# Reading a Nanobody Interface on a RelE-like Toxin

The target is a bacterial RelE-like cytotoxic translational repressor, the toxin half of a toxin-antitoxin system. The binder is a nanobody of 114 residues. Both chains are numbered sequentially along the sequences shown.

Target sequence: MAYTSTVKYAPMSLVEMPEFTERAEELLSEEQCYELLTHIAQNPECGDVMPGTGGVRKLRWALAGKGKRGGARVIYYYHDRHMPILLITMYPKSAKRDLSQAEKNELKKLMPVLVTTYKSRRRGER

Starting nanobody: QVQLVESGGGLVQAGGSLRLSCAASGSILVILQMGWYRQAPGKQRELVAAIDFEGIITYADSVKGRFTLSRDNAKNTVYLQMNSLKPEDTAVYYCNVLAANEYWGQGTQVTVSS

Every structure and outcome here is computed, not measured: the effects are plausible predictions from a structural model, and none has been verified.

In the starting model, the nanobody's first loop (CDR1) lies on a largely greasy surface. Its Leu29 touches the target's Ile88, Thr89, Glu103 and Leu107, while its Val30 and Leu32 reach the target's Leu110. In CDR2, the binder's Asp52 and Glu54 form salt bridges with the target's Arg121, and Phe53 rests on the target's Leu114 and Tyr118. Framework Asn73 hydrogen-bonds to the target's Thr21 and the backbone of Glu16. In CDR3, Ala100 sits against the target's Glu106 and Leu110. This design is the first incumbent.

## 1. Leucine 29 to phenylalanine

What happens when the binder's Leu29, in CDR1, becomes aromatic? The leucine packs against the target's Ile88, Thr89, Glu103 and Leu107, and its backbone hydrogen-bonds to Glu106.

The mutation is predicted to be severely damaging, so the incumbent stays. The model no longer settles on a trustworthy pose. Phenylalanine is bulkier than leucine and may not fit the same space.

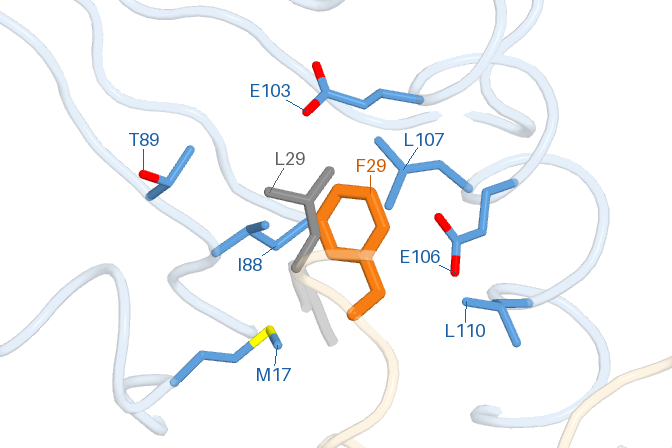
Leucine 29 to phenylalanine, with the old side chain gray, the new one orange and the target's residues, including Ile88, Glu103 and Leu107, blue. In every panel, a dashed line is a polar contact in that particular model; the discussion ignores those that don't recur across predictions.

## 2. Valine 30 to phenylalanine, aspartate 52 to glutamine

Can CDR1 take a larger residue at 30 while CDR2 gives up a charge at 52? Val30 touches the target's Met17, Leu86, Ile88 and Leu110; Asp52 forms a salt bridge with the target's Arg121.

The calculation disfavors the pair, and the incumbent stays. The pose shifts: Phe30 keeps only Met17 and Leu110, and Gln52 still touches Arg121 but without the salt bridge. Losing that charge pairing may contribute, though the two mutations cannot be separated.

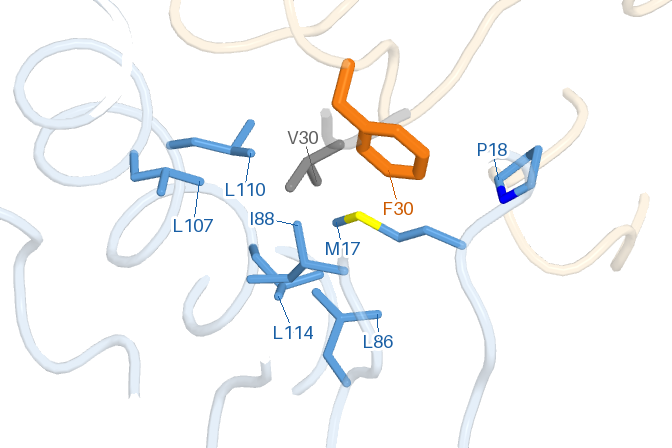
Valine 30 to phenylalanine, with the target's Met17, Leu86, Ile88 and Leu110 among the residues drawn.

## 3. Leucine 29 to glutamate, glutamate 54 to methionine

Suppose a negative charge enters at 29 and another leaves at 54. Leu29 has the contacts described above; Glu54, in CDR2, touches the target's Pro84 and Tyr118 and forms a salt bridge with Arg121.

Together these mutations are predicted to be damaging, and the incumbent stays. Glu29 now lies near the target's Glu106, where like charges should repel. Met54 adds a contact with the target's Val15 but cannot pair with Arg121. Which change costs more is unresolved.

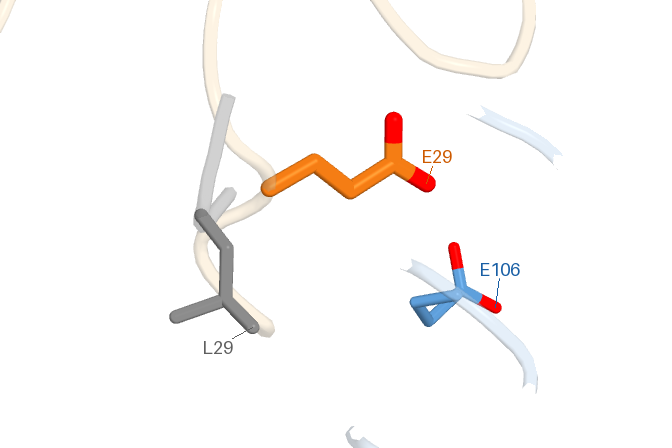
Leucine 29 to glutamate, the old binder laid onto the new pose, with the target's Glu106.

## 4. Leucine 29 to aspartate

How does a shorter acid fare at 29, tested alone? The leucine it replaces still packs on the target's Ile88, Thr89, Glu103 and Leu107.

It is disfavored by the calculation, and the incumbent is unchanged. Asp29 makes no lasting contact with the target, although the binder's Glu54 gains a salt bridge with the target's Arg122. The likely cost is leucine's nonpolar packing, replaced by a charge in an acidic neighborhood.

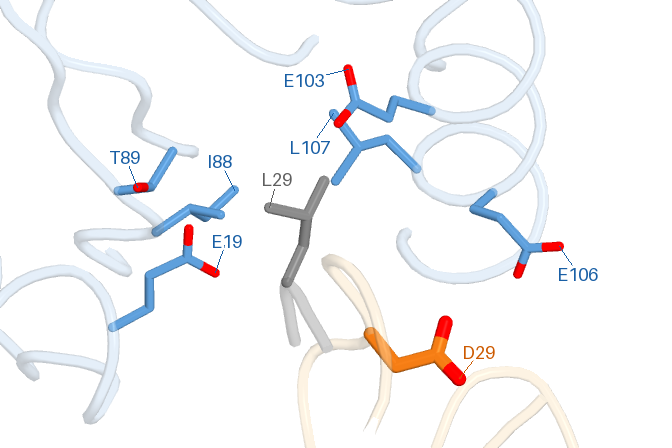
Leucine 29 to aspartate, with the target's Ile88, Thr89, Glu103, Glu106 and Leu107 among the residues drawn.

## 5. Aspartate 52 to glutamate

Does it matter which acid faces the target's Arg121? The binder's Asp52 both touches that arginine and forms a salt bridge with it.

The longer acid is predicted to be advantageous, and this variant becomes the incumbent, carrying Glu52. The new residue keeps the same contact and salt bridge, while the binder's Leu29 loses its backbone hydrogen bond to the target's Glu106. The listed contacts do not explain the gain; glutamate's extra length may simply suit the arginine better.

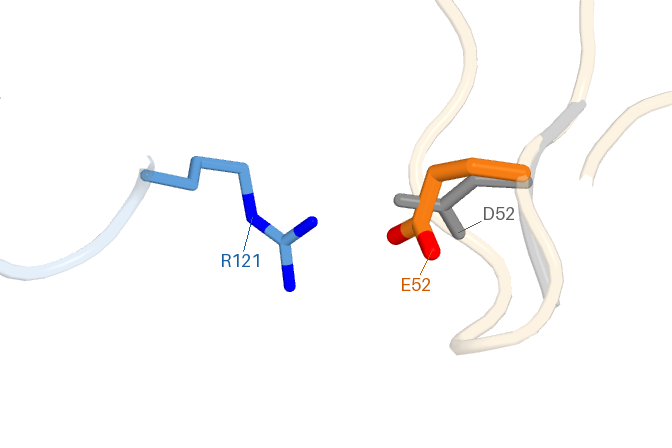
Aspartate 52 to glutamate, with the target's Arg121.

## 6. Leucine 29 to isoleucine

Is any greasy side chain of this size good enough at 29? Isoleucine has the same atoms as leucine, branched differently, and would have to replace its packing on the target's Ile88, Thr89, Glu103 and Leu107.

The prediction is heavily damaging, and the incumbent holds. No reliable pose emerges, so there are no contacts to interpret. Since size and polarity barely change, the shape of the side chain may be what matters.

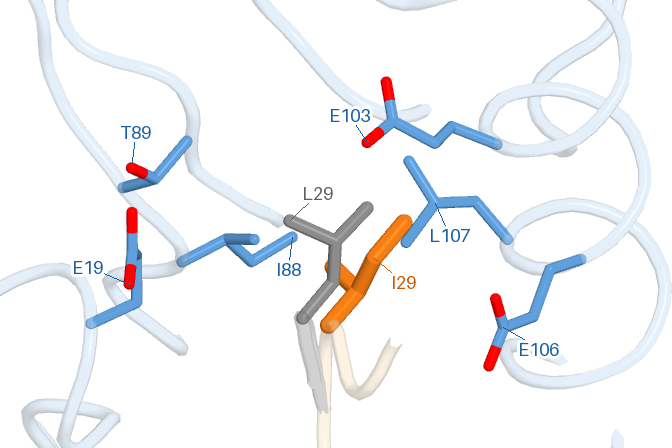
Leucine 29 to isoleucine, with the target's Ile88, Thr89, Glu103 and Leu107 among the residues drawn.

## 7. Serine 27 to asparagine, leucine 29 to isoleucine

Does a neighboring change at 27 alter the picture for isoleucine 29? The binder's Ser27 makes only slight contact with the target's Glu19, while Leu29 packs as before.

The calculation strongly disfavors the pair, leaving the incumbent in place. Asn27 has only glancing contact with the target's Glu103 and Glu106. Ile29 retains Glu103 and Leu107 but loses Ile88 and Thr89, and that reduced packing is a plausible cost. Asparagine's own share is unknown.

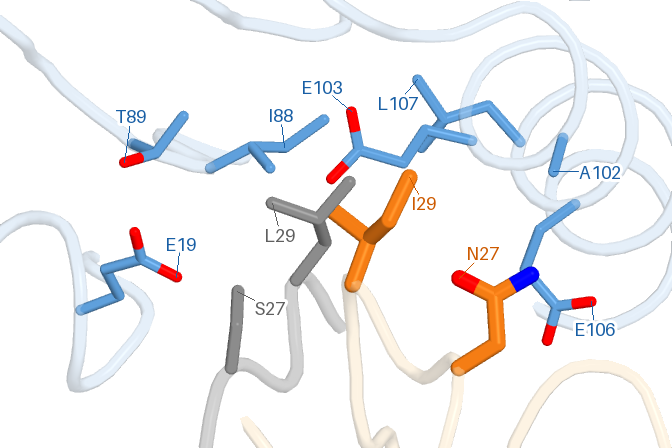
Serine 27 to asparagine and leucine 29 to isoleucine, with the target's Glu19, Ile88, Thr89 and Glu103 among the residues drawn.

## 8. Phenylalanine 53 to tyrosine

What does a single added hydroxyl do in the middle of CDR2? The binder's Phe53 packs on the target's Leu114 and Tyr118.

The mutation is favored, and its variant becomes the incumbent, now with Glu52 and Tyr53. Tyr53 rests on the target's Met17, Leu86 and Leu114, and the Leu29 backbone hydrogen bond to Glu106 returns. Tyrosine keeps the aromatic ring while tolerating a partly polar setting, which may help here.

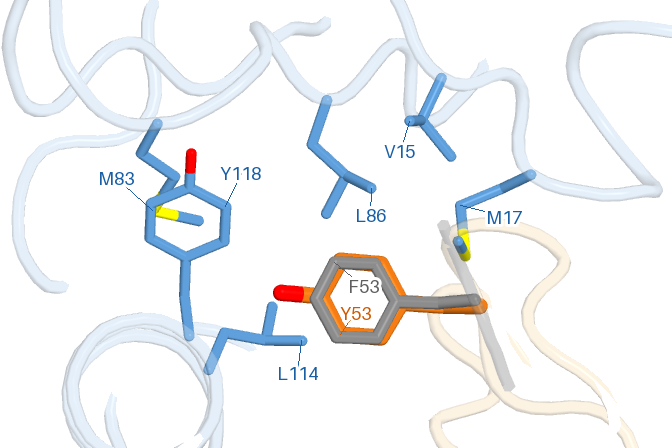
Phenylalanine 53 to tyrosine, with the target's Met17, Leu86, Leu114 and Tyr118 among the residues drawn.

## 9. Glutamine 33 to arginine, glutamate 52 to aspartate

What if residue 52 returns to the shorter acid while 33 gains a positive charge? Gln33, in CDR1, has no steady contact with the target; Glu52 forms the salt bridge with Arg121.

This combination is predicted to be damaging, and the incumbent remains. Arg33 also finds no steady contact, and Asp52 still pairs with Arg121. Elsewhere, the binder's Leu29 loses the target's Ile88 and Thr89. The result agrees with a preference for glutamate at 52, but does not isolate it.

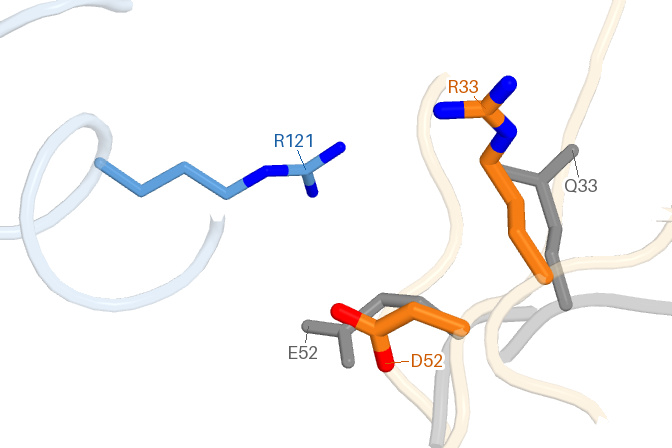
Glutamine 33 to arginine and glutamate 52 to aspartate, with the target's Arg121.

## 10. Glutamate 54 to leucine, alanine 100 to tyrosine

Can two larger or greasier side chains serve CDR2 and CDR3 at once? In the incumbent, Glu54 touches only the target's Pro84, and Ala100 packs on Leu110 with a backbone hydrogen bond to Lys109.

The calculation favors the pair, and both mutations join the incumbent. Leu54 now packs on the target's Pro84, Tyr118 and Arg121, and Tyr100 on Glu106, Lys109 and Leu110. Broader contact is the likely benefit, but the credit cannot be divided.

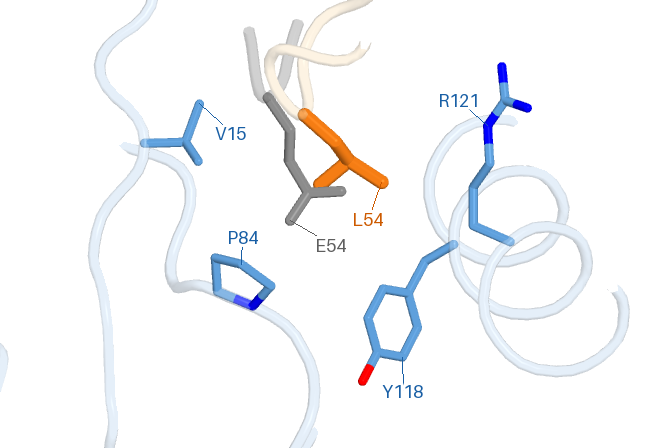
Glutamate 54 to leucine, with the target's Val15, Pro84, Tyr118 and Arg121.

## 11. Leucine 29 to phenylalanine

Does the altered interface make room for phenylalanine at 29? The leucine there still packs on the target's Ile88, Thr89, Glu103 and Leu107.

This mutation is predicted to be severely damaging, and the incumbent stays. As on the starting design, the model offers no dependable pose. The extra bulk remains a reasonable suspect.

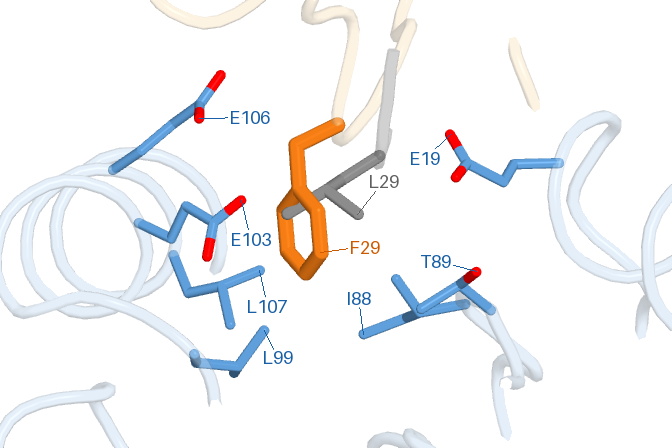
Leucine 29 to phenylalanine, with the target's Ile88, Thr89, Glu103 and Leu107 among the residues drawn.

## 12. Glutamate 52 to alanine, isoleucine 56 to glutamine

How much rests on the two CDR2 residues facing the target's Arg121? Glu52 forms a salt bridge with it, and Ile56 packs against it.

Changing both is strongly disfavored, so the incumbent holds. The pose is no longer trustworthy. Alanine cannot replace glutamate's charge, a likely part of the loss, but the effect of glutamine 56 is not isolated.

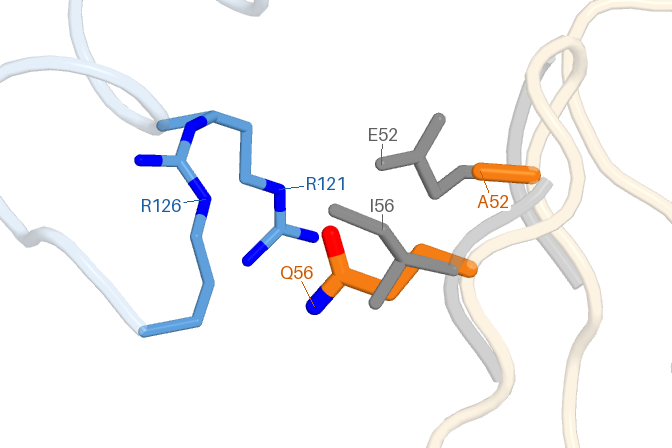
Glutamate 52 to alanine and isoleucine 56 to glutamine, the variant laid onto the earlier design's pose, with the target's Arg121 and Arg126.

## 13. Leucine 54 to threonine, alanine 99 to lysine

Could a new charge in CDR3 make up for a smaller residue in CDR2? Leu54 packs on the target's Pro84, Tyr118 and Arg121; Ala99 has only slight contact with Leu110.

The predicted effect is heavily damaging, and the incumbent is kept. Lys99 does form a salt bridge with the target's Glu106, but Thr54 touches only Tyr118, and the binder's Leu29 loses Glu103 and Leu107. Lost nonpolar packing may outweigh the new charge pair.

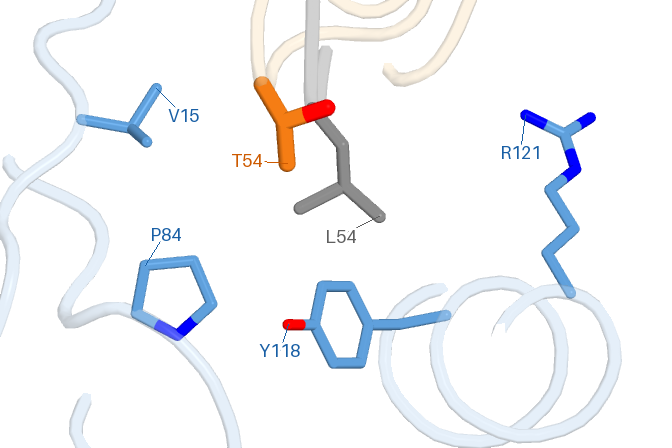
Leucine 54 to threonine, with the target's Val15, Pro84, Tyr118 and Arg121.

## 14. Isoleucine 56 to tyrosine

Is there something to gain from an aromatic residue at the edge of CDR2? The binder's Ile56 packs on the target's Arg121.

The mutation is predicted to be tolerated, with essentially no change, so the incumbent stays as it is. Tyr56 keeps Arg121 and adds packing and a hydrogen bond with the target's Glu125. The contacts do not show why these additions bring no benefit.

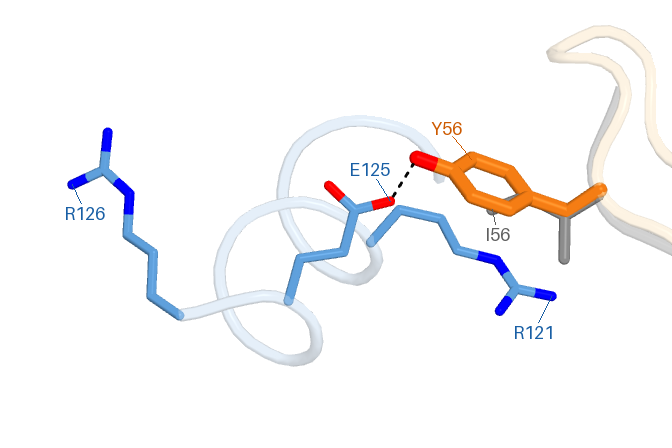
Isoleucine 56 to tyrosine, with the target's Arg121, Glu125 and Arg126.

## 15. Leucine 32 to tryptophan

Would the largest side chain find more to hold at 32? Leu32, in CDR1, packs on the target's Val113 and Leu114.

The calculation strongly disfavors it, and the incumbent stands. Trp32 touches the target's Met17, Pro18, Glu19, Ile88 and Leu110, yet the whole pose shifts and the binder's Leu29 loses Ile88 and Thr89. Tryptophan's bulk probably displaces a good arrangement.

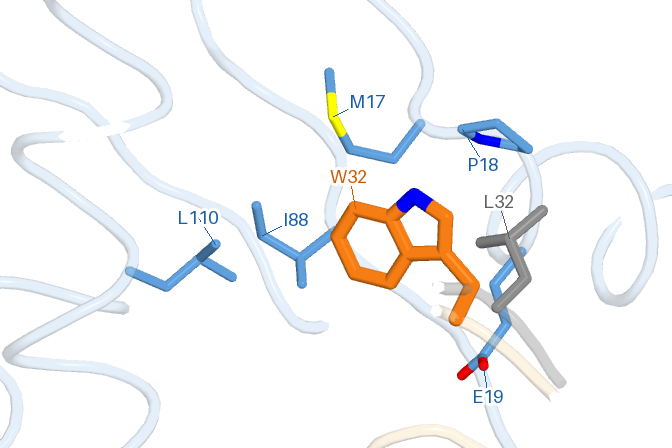
Leucine 32 to tryptophan, the old binder laid onto the new pose, with the target's Met17, Pro18, Glu19, Ile88 and Leu110.

## 16. Leucine 29 to lysine, tyrosine 53 to phenylalanine

With acids nearby, might a positive charge suit 29, while 53 loses its hydroxyl? Leu29 keeps its usual packing; Tyr53 packs on the target's Met17, Met83, Leu114 and Thr117 and hydrogen-bonds to the backbone of Leu114.

The pair is predicted to be damaging, and the incumbent is retained. Lys29 forms salt bridges with the target's Glu19 and Glu103 but gives up leucine's greasy contacts. Phe53 keeps only Leu114 and Thr117, without the hydrogen bond. Either loss could matter.

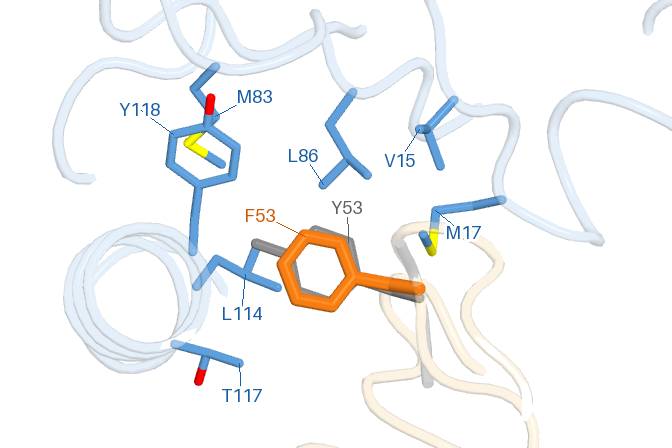
Tyrosine 53 to phenylalanine, with the target's Met17, Met83, Leu114 and Thr117 among the residues drawn.

## The design that stands, and what the target wants

The overall best is the variant with glutamate 52, tyrosine 53, leucine 54 and tyrosine 100. It is predicted to be far better than the starting design, with a confidently modelled interface.

Final nanobody: QVQLVESGGGLVQAGGSLRLSCAASGSILVILQMGWYRQAPGKQRELVAAIEYLGIITYADSVKGRFTLSRDNAKNTVYLQMNSLKPEDTAVYYCNVLAYNEYWGQGTQVTVSS

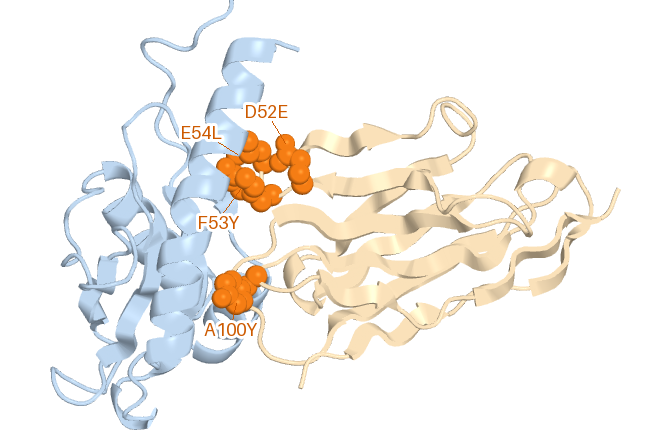
The whole final complex, with the target pale blue, the binder pale orange and the side chains that differ from the start shown as orange spheres.

The predictions favor a greasy CDR1 of well-matched shape. Leucine at 29 is the clearest requirement: phenylalanine, isoleucine and aspartate each fail alone, while glutamate and lysine fail in combinations. Leucine also suits 32, where tryptophan is strongly disfavored. Valine 30 is best kept, although phenylalanine there was tested only alongside another mutation.

In CDR2, the target's Arg121 calls for an acid at 52, with glutamate favored over aspartate. Tyrosine is favored over phenylalanine at 53. Leucine at 54 and tyrosine at 100 are favored as a pair, their separate worth unknown. Position 56 accepts isoleucine or tyrosine. Asn73, with its hydrogen bonds to the target's Glu16 backbone and Thr21, is untested and sensible to keep.

What the predictions warn against is extra bulk at 29 or 32, acids at 29 near the target's Glu103 and Glu106, and loss of the charge at 52. They also suggest caution about trading nonpolar packing for a new salt bridge: lysines at 29 and 99 both form one, yet their variants fare worse, though each carries a second mutation.